# Reading a binding surface: an antibody against the Spo0A C-terminal domain

The target is the C-terminal domain of the sporulation initiation factor Spo0A, from Lachnospiraceae. Spo0A is the regulator that commits a bacterium to forming spores, and this domain is its DNA-binding part.

Target: MVPLSGSDVSAQDIEQLLRTLGASPVYAGFTPAVTALQYVLADQQLLTSLTTRLYPKVAESCEIALPCVERNIRTMIAVIWEKNQFLFQIVVGYRMTARPSVGDFLASLSTFLMYHPAKDWPDYLR

The binder is an antibody Fv, a heavy-chain and a light-chain variable domain, each numbered sequentially from its first residue.

Starting design: VH: EVQLVESGGGLIQPGGSLRLSCVVSGFKSSTSPLSWIRQAPGKGLEWVSVIWGRGDTLYADSVKGRFTISRDSSQNTLYLQMNSLRAEDTAVYYCARLASGRSAWGQGTLVTVSS VL: DIQMTQSPSPLSASVGDRVTITCQASQDIYEQLNWYQQKPGKAPKLLIHDADSLQAGVPSRFSGSGSGTDFTFTISSLQPEDIATYYCQQGLIFPYTFGGGTKVEIK

Backbone model:
Amino acid sequence: MVPLSGSDVSAQDIEQLLRTLGASPVYAGFTPAVTALQYVLADQQLLTSLTTRLYPKVAESCEIALPCVERNIRTMIAVIWEKNQFLFQIVVGYRMTARPSVGDFLASLSTFLMYHPAKDWPDYLR
Amino acid sequence: EVQLVESGGGLIQPGGSLRLSCVVSGFKSSTSPLSWIRQAPGKGLEWVSVIWGRGDTLYADSVKGRFTISRDSSQNTLYLQMNSLRAEDTAVYYCARLASGRSAWGQGTLVTVSS
Amino acid sequence: DIQMTQSPSPLSASVGDRVTITCQASQDIYEQLNWYQQKPGKAPKLLIHDADSLQAGVPSRFSGSGSGTDFTFTISSLQPEDIATYYCQQGLIFPYTFGGGTKVEIK
């Protein structure tokens, strides 16, 4: 199966995945996470340059303070982990003993989004 | 730089209606939420409502069903339509952009609800 | 909704004193706690975001600490211009709720 191009994954697909995992726009980290995933889907090399390249782009796009990018996303990951860690592990396809880092979270979800078109998602992700 | 300027406050009788406006400049993100926050005389700050760039809204229970937040992106203006006003709605009303690490507030506009 | 409980209220201190204000959240808000200063007739001004991060241009005598549910705001040496009401505010989840405020006065 050929993975989707990053530009073929819609913002709505990203938002739906995060909502299913227990996040929503009422959390401060929601929009930064969607934006970060959009950037990573367009350029996976940003995963190796989070602080120097990814976070500044997210901060500029969301118009939030640069240190808040990582903190807001990390806090939302904690919420997802508390509510839905088992579903998160099903989505990423492996077991985890601890809450993922922001980098691991973005890498895992961007990989899922590239390989699983939203039309093919199982019902529990809808 | 984000600047916010409120207007439309005034004296109104209970049961009346009033529409507040907030002109925003320096706003670049359609996903950035904008809020109304109020402060009764001598009292603390109370969040009233928020609108997200895509049009979703949320209201405090105390105003739900009576107040409507809206936005006209063509005029960079945030609105608060206040209906069925009560004495306890008397407050200075601020519009604010409560972005993480980058708070911006207007100067406030006073609404007085009195017989 | 997340309730924010702030103490003391009010507070009197002398110029040069160390001032400490505390804020408790009704549930874990991680580090998502902001501190505002409000002077009479003015809009609130953000001093500290995410518990401990000072805004640009805010004097270093202001500091914050804490995580989870218990947070502290400190003015290391009170100045006359610091007379104001101070509010904590949680920034985790809408509705963003505020503490009741602490009015700081000079003796």
């Amino acid at each position: 199966m050929v993975p989707l191009s990053g530009s073929d994954v819609s913002a709505q697909d990203i938002e739906q995945l995060l909502r299913t995992l227990g996040a929503s726009p009422v959390y401060a980290g929601f929009t930064p996470a969607v934006t970060a995933l959009q950037y990573v889907l367009a350029d996976q090399q940003l995963l190796t340059s989070l602080t120097t390249r990814l976070y500044p782009k997210v901060a500029e796009s969301c118009e939030i303070a640069l240190p808040c990018v990582e903190r807001n996303i990390r806090t939302m990951i904690a919420v997802i982990w508390e509510k839905n860690q088992f579903l998160f592990q099903i989505v990423v396809g492996y077991r985890m003993t601890a809450r993922p880092s922001v980098g691991d979270f973005l890498a895992s979800l961007s990989t899922f989004l590239m390989y699983h078109p939203a039309k093919d998602w199982p019902d529990y992700l809808r | 730089e984000v600047q916010l300027v409120e207007s439309g406050g005034g004296l109104i009788q209970p049961g009346g209606s009033l529409r507040l406006s907030c002109v925003v400049s320096g706003f670049k993100s359609s996903t950035s939420p904008l809020s109304w926050i109020r402060q009764a005389p001598g009292k603390g700050l109370e969040w009233v409502s928020v609108i997200w760039g895509r049009g979703d809204t949320l209201y405090a229970d105390s105003v739900k069903g009576r107040f409507t937040i809206s936005r006209d992106s063509s005029q960079n203006t945030l609105y608060l339509q206040m209906n069925s006003l009560r004495a306890e709605d008397t407050a200075v009303y601020y519009c604010a952009r409560l972005a993480s690490g980058r708070s911006a507030w207007g100067q406030g506009t006073l609404v007085t609800v009195s017989s | 909704d997340i309730q924010m409980t702030q103490s003391p209220s009010p507070l009197s201190a002398s110029v040069g004193d160390r001032v400490t204000i505390t804020c408790q959240a009704s549930q874990d808000i991680y580090e998502q706690l902001n501190w505002y200063q409000q002077k009479p007739g003015k809009a609130p001004k953000l001093l500290i975001h995410d518990a401990d991060s000072l805004q640009a241009g805010v004097p270093s005598r202001f500091s914050g600490s804490g995580s989870g549910t218990d947070f502290t705001f400190t003015i290391s040496s009170l100045q006359p211009e610091d007379i104001a009401t101070y509010y904590c505010q949680q920034g985790l989840i809408f509705p963003y709720t505020f503490g009741g405020g602490t009015k700081v006065e000079i003796k």

Every structure and every binding outcome here is the output of a prediction model, not a laboratory measurement.

## The site and the starting contacts

The site combines two loops, Pro25 to Ala28 and Glu63 to Ala65, with helix residues that include Glu15, Cys68, Arg71, Asn72, Thr75 and Ala78. It therefore offers greasy patches beside charged and polar ones. At the start, the heavy chain mostly covers Glu63 to Ala65, while the light chain covers Tyr27, Val26 and the helix around Thr75.

Each variant below is compared with the reference, meaning the best design so far. A variant predicted to bind better becomes the new reference.

## The third loops of both chains

Take isoleucine in place of heavy-chain Ser29, lysine in place of heavy-chain Ala99 and serine in place of heavy-chain Arg102. Ser29 and Ala99 only graze the target, while Arg102 packs against Ile64 and Ala65. Does this variant bind the target more tightly than the reference?

No; predicted binding is weaker. Lys99 gains a hydrogen bond to the backbone of Cys62, but Ser102 merely brushes Glu63, and hydrogen bonds from Lys28 and Arg97 to Glu63 disappear. Serine is probably too short to replace arginine's packing, though the three swaps are not separated.

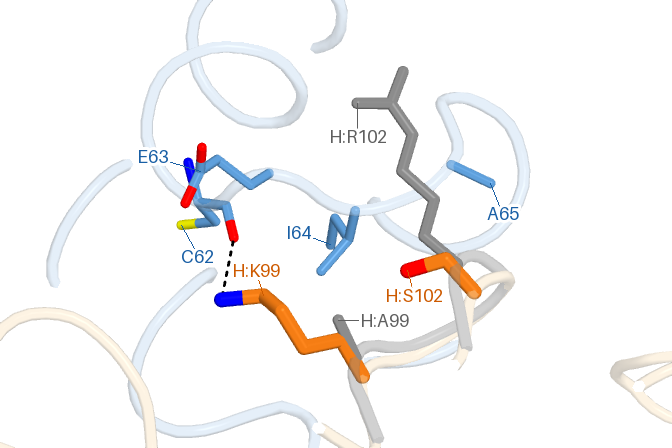
Lysine in place of heavy-chain Ala99 and serine in place of Arg102, near target Cys62, Glu63, Ile64 and Ala65; old side chains are gray, new ones orange and target residues blue. Throughout, dashed lines are the polar contacts of just the one model drawn; some don't hold up in repeat predictions, and the text doesn't count them.

Next come glycine in place of heavy-chain Ala99, glycine in place of light-chain Leu92 and leucine in place of light-chain Ile93. Leu92 packs on Tyr27 and pairs backbone to backbone with Ala28; Ile93 packs on Val26 and Tyr27. Is this an upgrade or a downgrade?

A downgrade, by prediction. Leu93 keeps its predecessor's contacts, and Gly92 keeps the backbone pairing but loses the packing on Tyr27. Having no side chain to cover that ring is a likely cost, but the swaps came together.

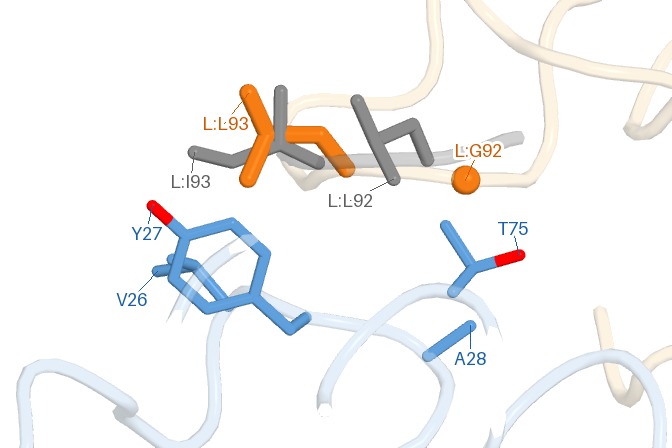
Glycine in place of light-chain Leu92 and leucine in place of Ile93, with target Val26, Tyr27, Ala28 and Thr75.

## Heavy-chain residue 52 and the Glu63 side

Heavy-chain Trp52 packs on Pro25 and Val26. Put phenylalanine in place of Trp52: in which direction does binding change?

Upward: predicted binding improves, and this variant becomes the reference. Phe52 still packs on Val26 but lets go of Pro25, while Arg97 newly packs on Glu63. A smaller aromatic ring may simply suit the spot; the contacts alone do not explain the gain.

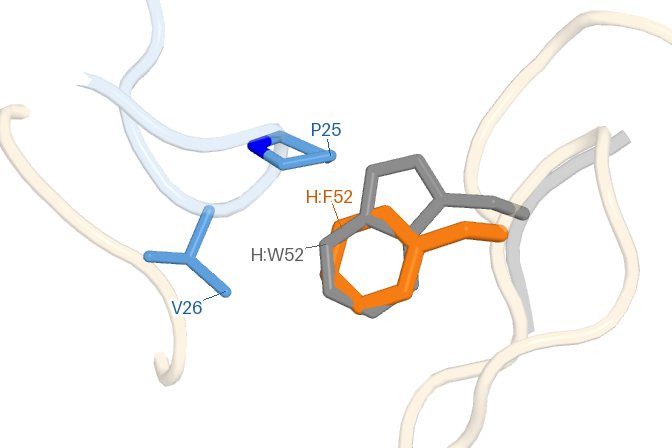
Phenylalanine in place of heavy-chain Trp52, with target Pro25 and Val26.

Heavy-chain Arg97 now forms a salt bridge with Glu63, packs on it, and hydrogen-bonds to the backbone of Cys62 and Glu63. Is binding enhanced by histidine in place of Arg97?

No, it is predicted to be diminished. His97 only skims Glu63. Phe27 and Ser29 pick up contacts nearby, but they do not make up the difference. Losing arginine's full positive charge opposite an acidic residue is the likely reason on this background.

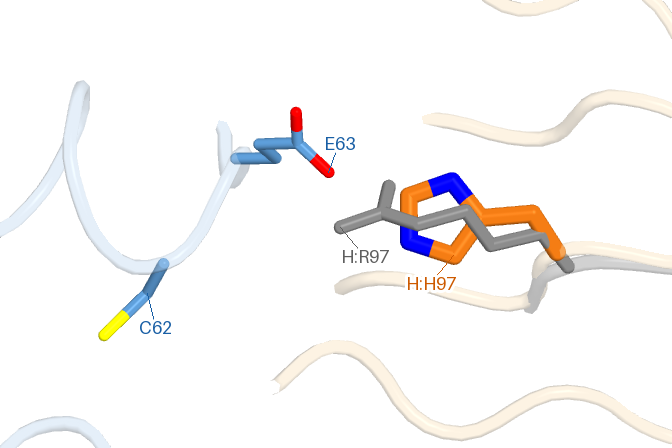
Histidine in place of heavy-chain Arg97, with target Cys62 and Glu63.

Now try proline in place of heavy-chain Ala99 with lysine in place of heavy-chain Arg102. Ala99 lightly touches Glu63 and Ile64; Arg102 packs on Glu63, Ile64 and Ala65. What is the net effect on binding?

A net gain in predicted binding, so the pair is carried forward. Pro99 touches the target as lightly as alanine did. Lys102 holds Glu63 and Ile64 but releases Ala65, and Arg97 loses its hydrogen bonds while keeping its salt bridge. Lysine does preserve the positive charge beside Glu63, yet the contacts do not account for the improvement, which belongs to the pair.

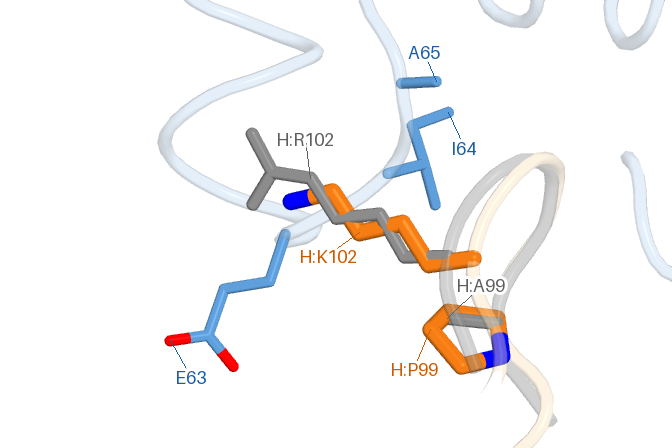
Lysine in place of heavy-chain Arg102 and proline in place of Ala99, with target Glu63, Ile64 and Ala65.

Consider tryptophan in place of heavy-chain Phe52 together with histidine in place of heavy-chain Arg97. Phe52 packs on Val26, and Arg97 is salt-bridged to Glu63. How should this variant rank against the reference?

Below it, by prediction. Trp52 still packs on Val26, but His97 barely meets Glu63. The lost salt bridge is again a plausible cost, although this pair cannot show how much each swap contributes.

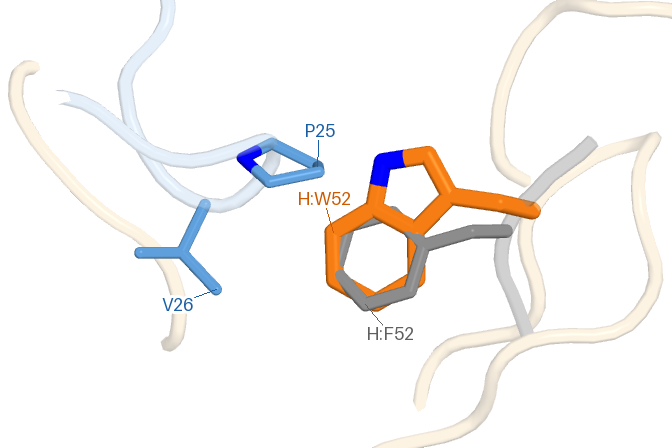
Tryptophan in place of heavy-chain Phe52, from the variant that also changes Arg97, with target Pro25 and Val26.

So test tryptophan in place of heavy-chain Phe52 alone, against the same packing on Val26. Does it bind more tightly than the reference?

No; predicted binding is weaker, even though Trp52 packs on both Pro25 and Val26 and hydrogen-bonds to the backbone of Pro25. More contacts do not mean a better prediction here. The result agrees with the earlier swap in the other direction, and the bulkier ring may fit less comfortably.

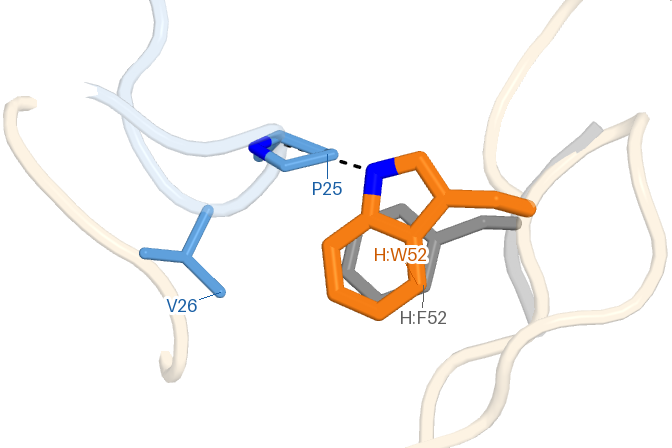
Tryptophan in place of heavy-chain Phe52 as a single swap, with target Pro25 and Val26.

## Acidic swaps and the light-chain loops

Place aspartate in place of heavy-chain Ser30, glutamate in place of heavy-chain Pro33 and glutamate in place of light-chain Gly91. The two heavy-chain residues have no steady contact with the target, and Gly91 just grazes Ala28. Upgrade or downgrade?

A large downgrade, by prediction. The new residues touch no more than the old ones did. Elsewhere, Phe52 leaves Val26, and light-chain Asp50 and Ser53 lose their polar contacts with Arg71. Which swap is responsible stays open.

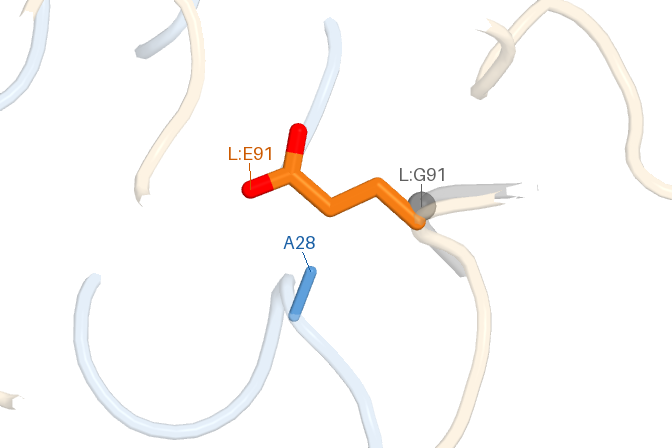
Glutamate in place of light-chain Gly91, from the variant with two further heavy-chain swaps, with target Ala28.

Light-chain Ser53 hydrogen-bonds with Arg71; light-chain Phe94 packs on Val26 and pairs with its backbone. With glycine in place of Ser53 and tyrosine in place of Phe94, which way does binding move?

Downward, by prediction. Tyr94 keeps both contacts with Val26, but Gly53 has no side chain with which to hold Arg71, and the Asp50 salt bridge to Arg71 goes too. That polar loss may matter, though the swaps are not tested apart.

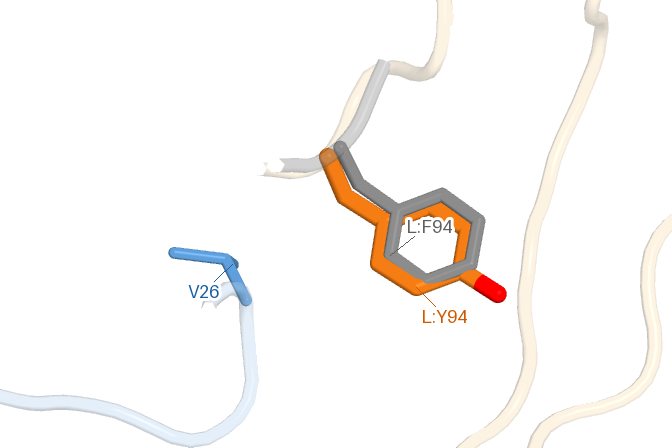
Tyrosine in place of light-chain Phe94, with target Val26.

Return to glutamate in place of light-chain Gly91, this time alone; the glycine only grazes Ala28. Is binding enhanced?

No, it is predicted to be greatly diminished. Glu91 touches Ala28 as faintly as before, and the heavy chain even gains contacts with Pro25, Glu15 and Arg19. The contacts do not explain the fall, but the swap is clearly disfavored by itself on this background.

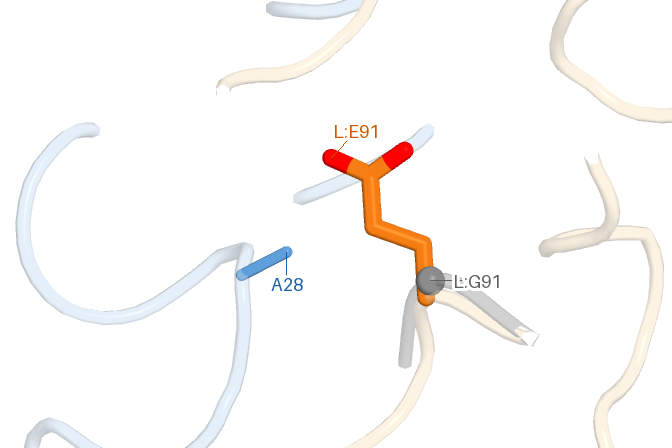
Glutamate in place of light-chain Gly91 as a single swap, with target Ala28.

Next, valine replaces heavy-chain Phe27, which skims Glu63; arginine replaces light-chain Leu92, which packs on Tyr27 and pairs with the backbone of Ala28; and tryptophan replaces light-chain Tyr96, which brushes Ala28. What is the net effect?

A large net loss in predicted binding. The model finds no dependable placement, so there are no new contacts to read. Putting a charge where leucine covers an aromatic ring is one plausible problem among three swaps.

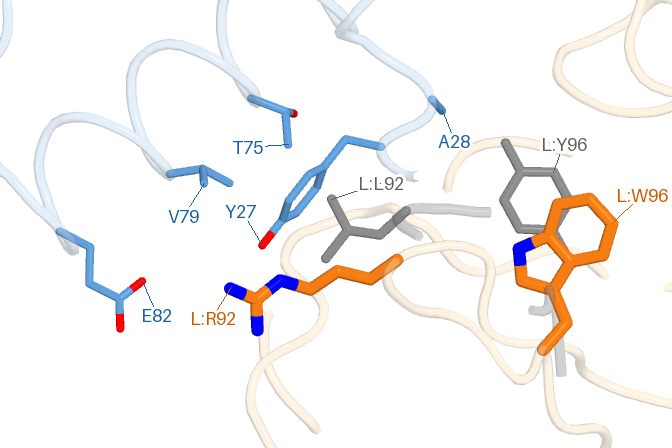
Arginine in place of light-chain Leu92 and tryptophan in place of Tyr96, laid onto the earlier design's pose, with target Tyr27, Ala28, Thr75, Val79 and Glu82.

## Both third loops again

Here histidine replaces heavy-chain Arg54, which is salt-bridged to Glu15; glutamate replaces heavy-chain Ser100, which packs on Ile64 and Cys68 and hydrogen-bonds with Ala65 and Asn72; and arginine replaces heavy-chain Lys102, which packs on Glu63 and Ile64. How does the variant rank?

Far below the reference, by prediction, again without a trustworthy pose. A larger, charged side chain probably sits badly where small Ser100 nestles, but the trio leaves the blame shared.

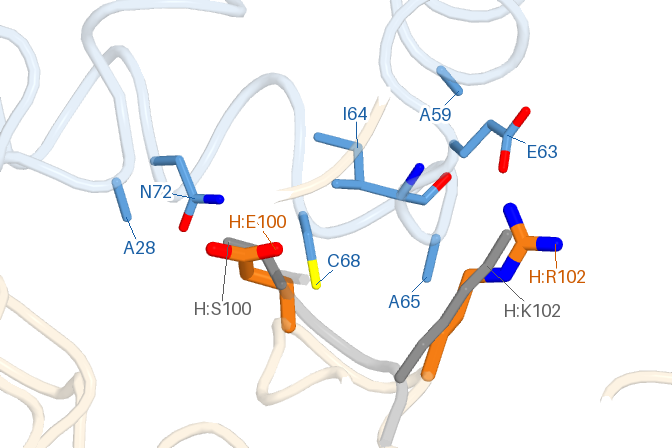
Glutamate in place of heavy-chain Ser100 and arginine in place of Lys102, with target Ala28, Ala59, Glu63, Ile64, Ala65, Cys68 and Asn72.

Does tryptophan in place of light-chain Gly91, which lightly touches Ala28, make the binder hold more tightly than the reference?

No; binding is predicted to be much weaker, and the interface is not reliably placed. As a single swap it points to position 91 itself, where so large a side chain may not fit.

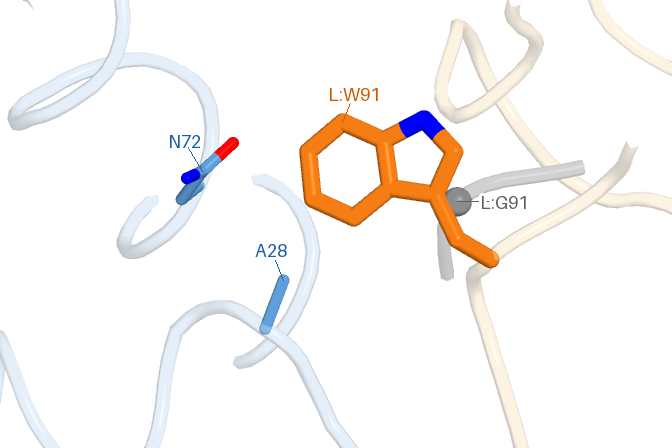
Tryptophan in place of light-chain Gly91, with target Ala28 and Asn72.

Light-chain Ile93 packs on Val26 and Tyr27, and Phe94 packs on Val26 and pairs with its backbone. Are proline in place of Ile93 and leucine in place of Phe94 an upgrade or a downgrade?

A steep downgrade, by prediction, with no pose firm enough to interpret. Leucine lacks the aromatic ring that Phe94 lays on Val26, which may contribute; the pair hides each swap's share.

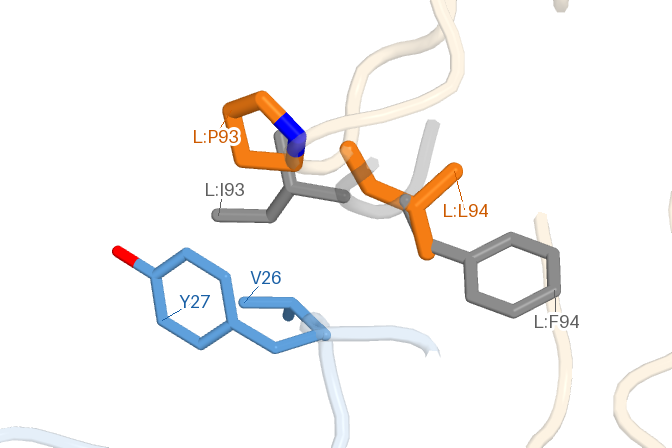
Proline in place of light-chain Ile93 and leucine in place of Phe94, with target Val26 and Tyr27.

Now combine glutamate in place of heavy-chain Pro33, histidine in place of heavy-chain Arg97 and glutamate in place of light-chain Gly91. Pro33 has no steady contact, Arg97 is salt-bridged to Glu63, and Gly91 grazes Ala28. Which way does binding go?

Upward: predicted binding improves, and all three swaps are carried forward. His97 now packs on Glu63, as does Pro99, while heavy-chain Ser32 hydrogen-bonds with Glu63 and Leu58 packs on Val26. Contacts from Phe52 to Val26 and from the light chain to Arg71 are lost. Since histidine at 97 and glutamate at 91 each fare worse alone, the gain seems to depend on the combination.

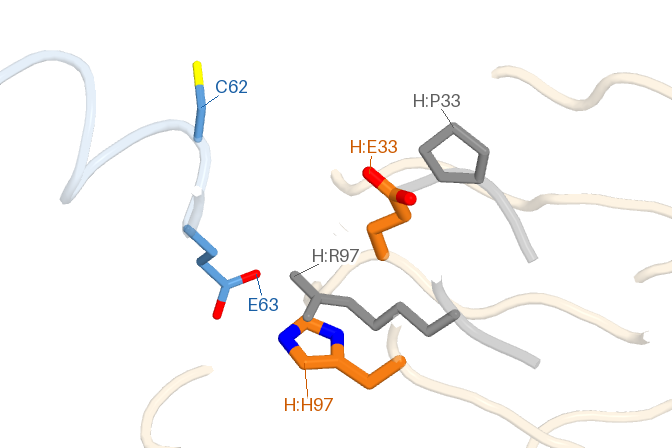
Histidine in place of heavy-chain Arg97 and glutamate in place of Pro33, with target Cys62 and Glu63.

## The light-chain first loop

Light-chain Gln32 hydrogen-bonds with Asn72 and Thr75 and packs on Thr75; Tyr96 brushes Val26, Tyr27 and Ala28. Is binding enhanced by leucine in place of Gln32 and proline in place of Tyr96?

No, it is predicted to be greatly diminished. Leu32 still packs on Thr75, but its nonpolar side chain cannot hydrogen-bond, and Pro96 has no steady contact. Across the interface, His97 and Lys102 also loosen from Glu63. The lost polar contacts are a likely factor, not an isolated one.

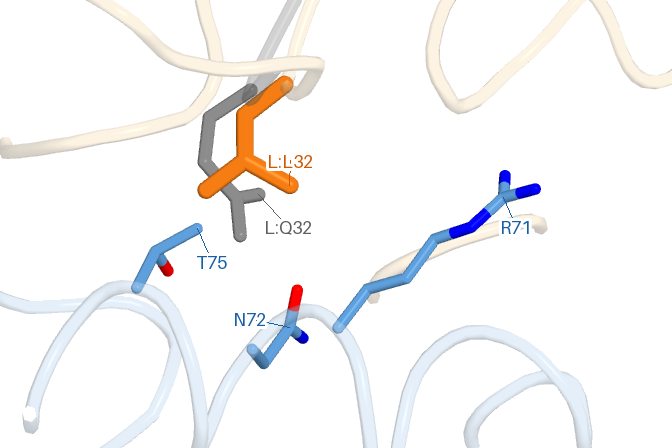
Leucine in place of light-chain Gln32, with target Arg71, Asn72 and Thr75.

Light-chain Glu31 packs on Arg71. What is the net effect of methionine in place of Glu31?

A large net loss in predicted binding. Met31 packs on Arg71 too, so contact alone is not the issue. Methionine lacks the negative charge that suits a basic neighbor, which probably matters, and heavy-chain contacts with Glu63 and Val26 weaken as well.

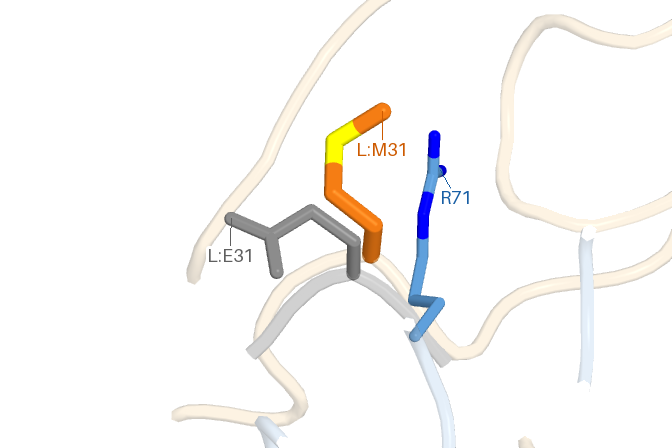
Methionine in place of light-chain Glu31, with target Arg71.

## The design that stands at the end

The best design is the reference that entered the last comparison. It carries Glu33, Phe52, His97, Pro99 and Lys102 in the heavy chain and Glu91 in the light chain, and is predicted to bind far better than the start.

Final design: VH: EVQLVESGGGLIQPGGSLRLSCVVSGFKSSTSELSWIRQAPGKGLEWVSVIFGRGDTLYADSVKGRFTISRDSSQNTLYLQMNSLRAEDTAVYYCAHLPSGKSAWGQGTLVTVSS VL: DIQMTQSPSPLSASVGDRVTITCQASQDIYEQLNWYQQKPGKAPKLLIHDADSLQAGVPSRFSGSGSGTDFTFTISSLQPEDIATYYCQQELIFPYTFGGGTKVEIK

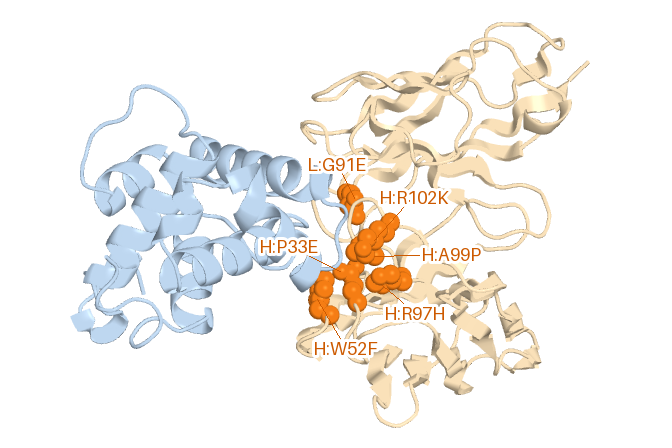
The whole final complex, with the target pale blue, the binder pale orange and the side chains that differ from the start shown as orange spheres.

## What this target wants from a binder

The predictions favor greasy light-chain residues at 92, 93 and 94 over Val26 and Tyr27. Glycine or arginine at 92 appears only in losing groups, as do the replacements at 94. At light-chain 32 they favor a polar side chain that can reach Asn72 and Thr75, and at 31, more firmly because it was tested alone, an acidic one beside Arg71.

On the heavy chain, they favor a small residue at 100 against Ile64 and Cys68, a long basic one at 102 near Glu63, and phenylalanine over tryptophan at 52. The lessons at 100 and 102 rest on grouped swaps.

Two positions depend on their surroundings. Heavy-chain 97 favors arginine until histidine arrives with glutamates at heavy-chain 33 and light-chain 91. Light-chain 91 disfavors tryptophan, and disfavors glutamate outside that combination. The broader caution is to avoid judging a swap by its contact list alone, or assuming that its effect will survive a change of background.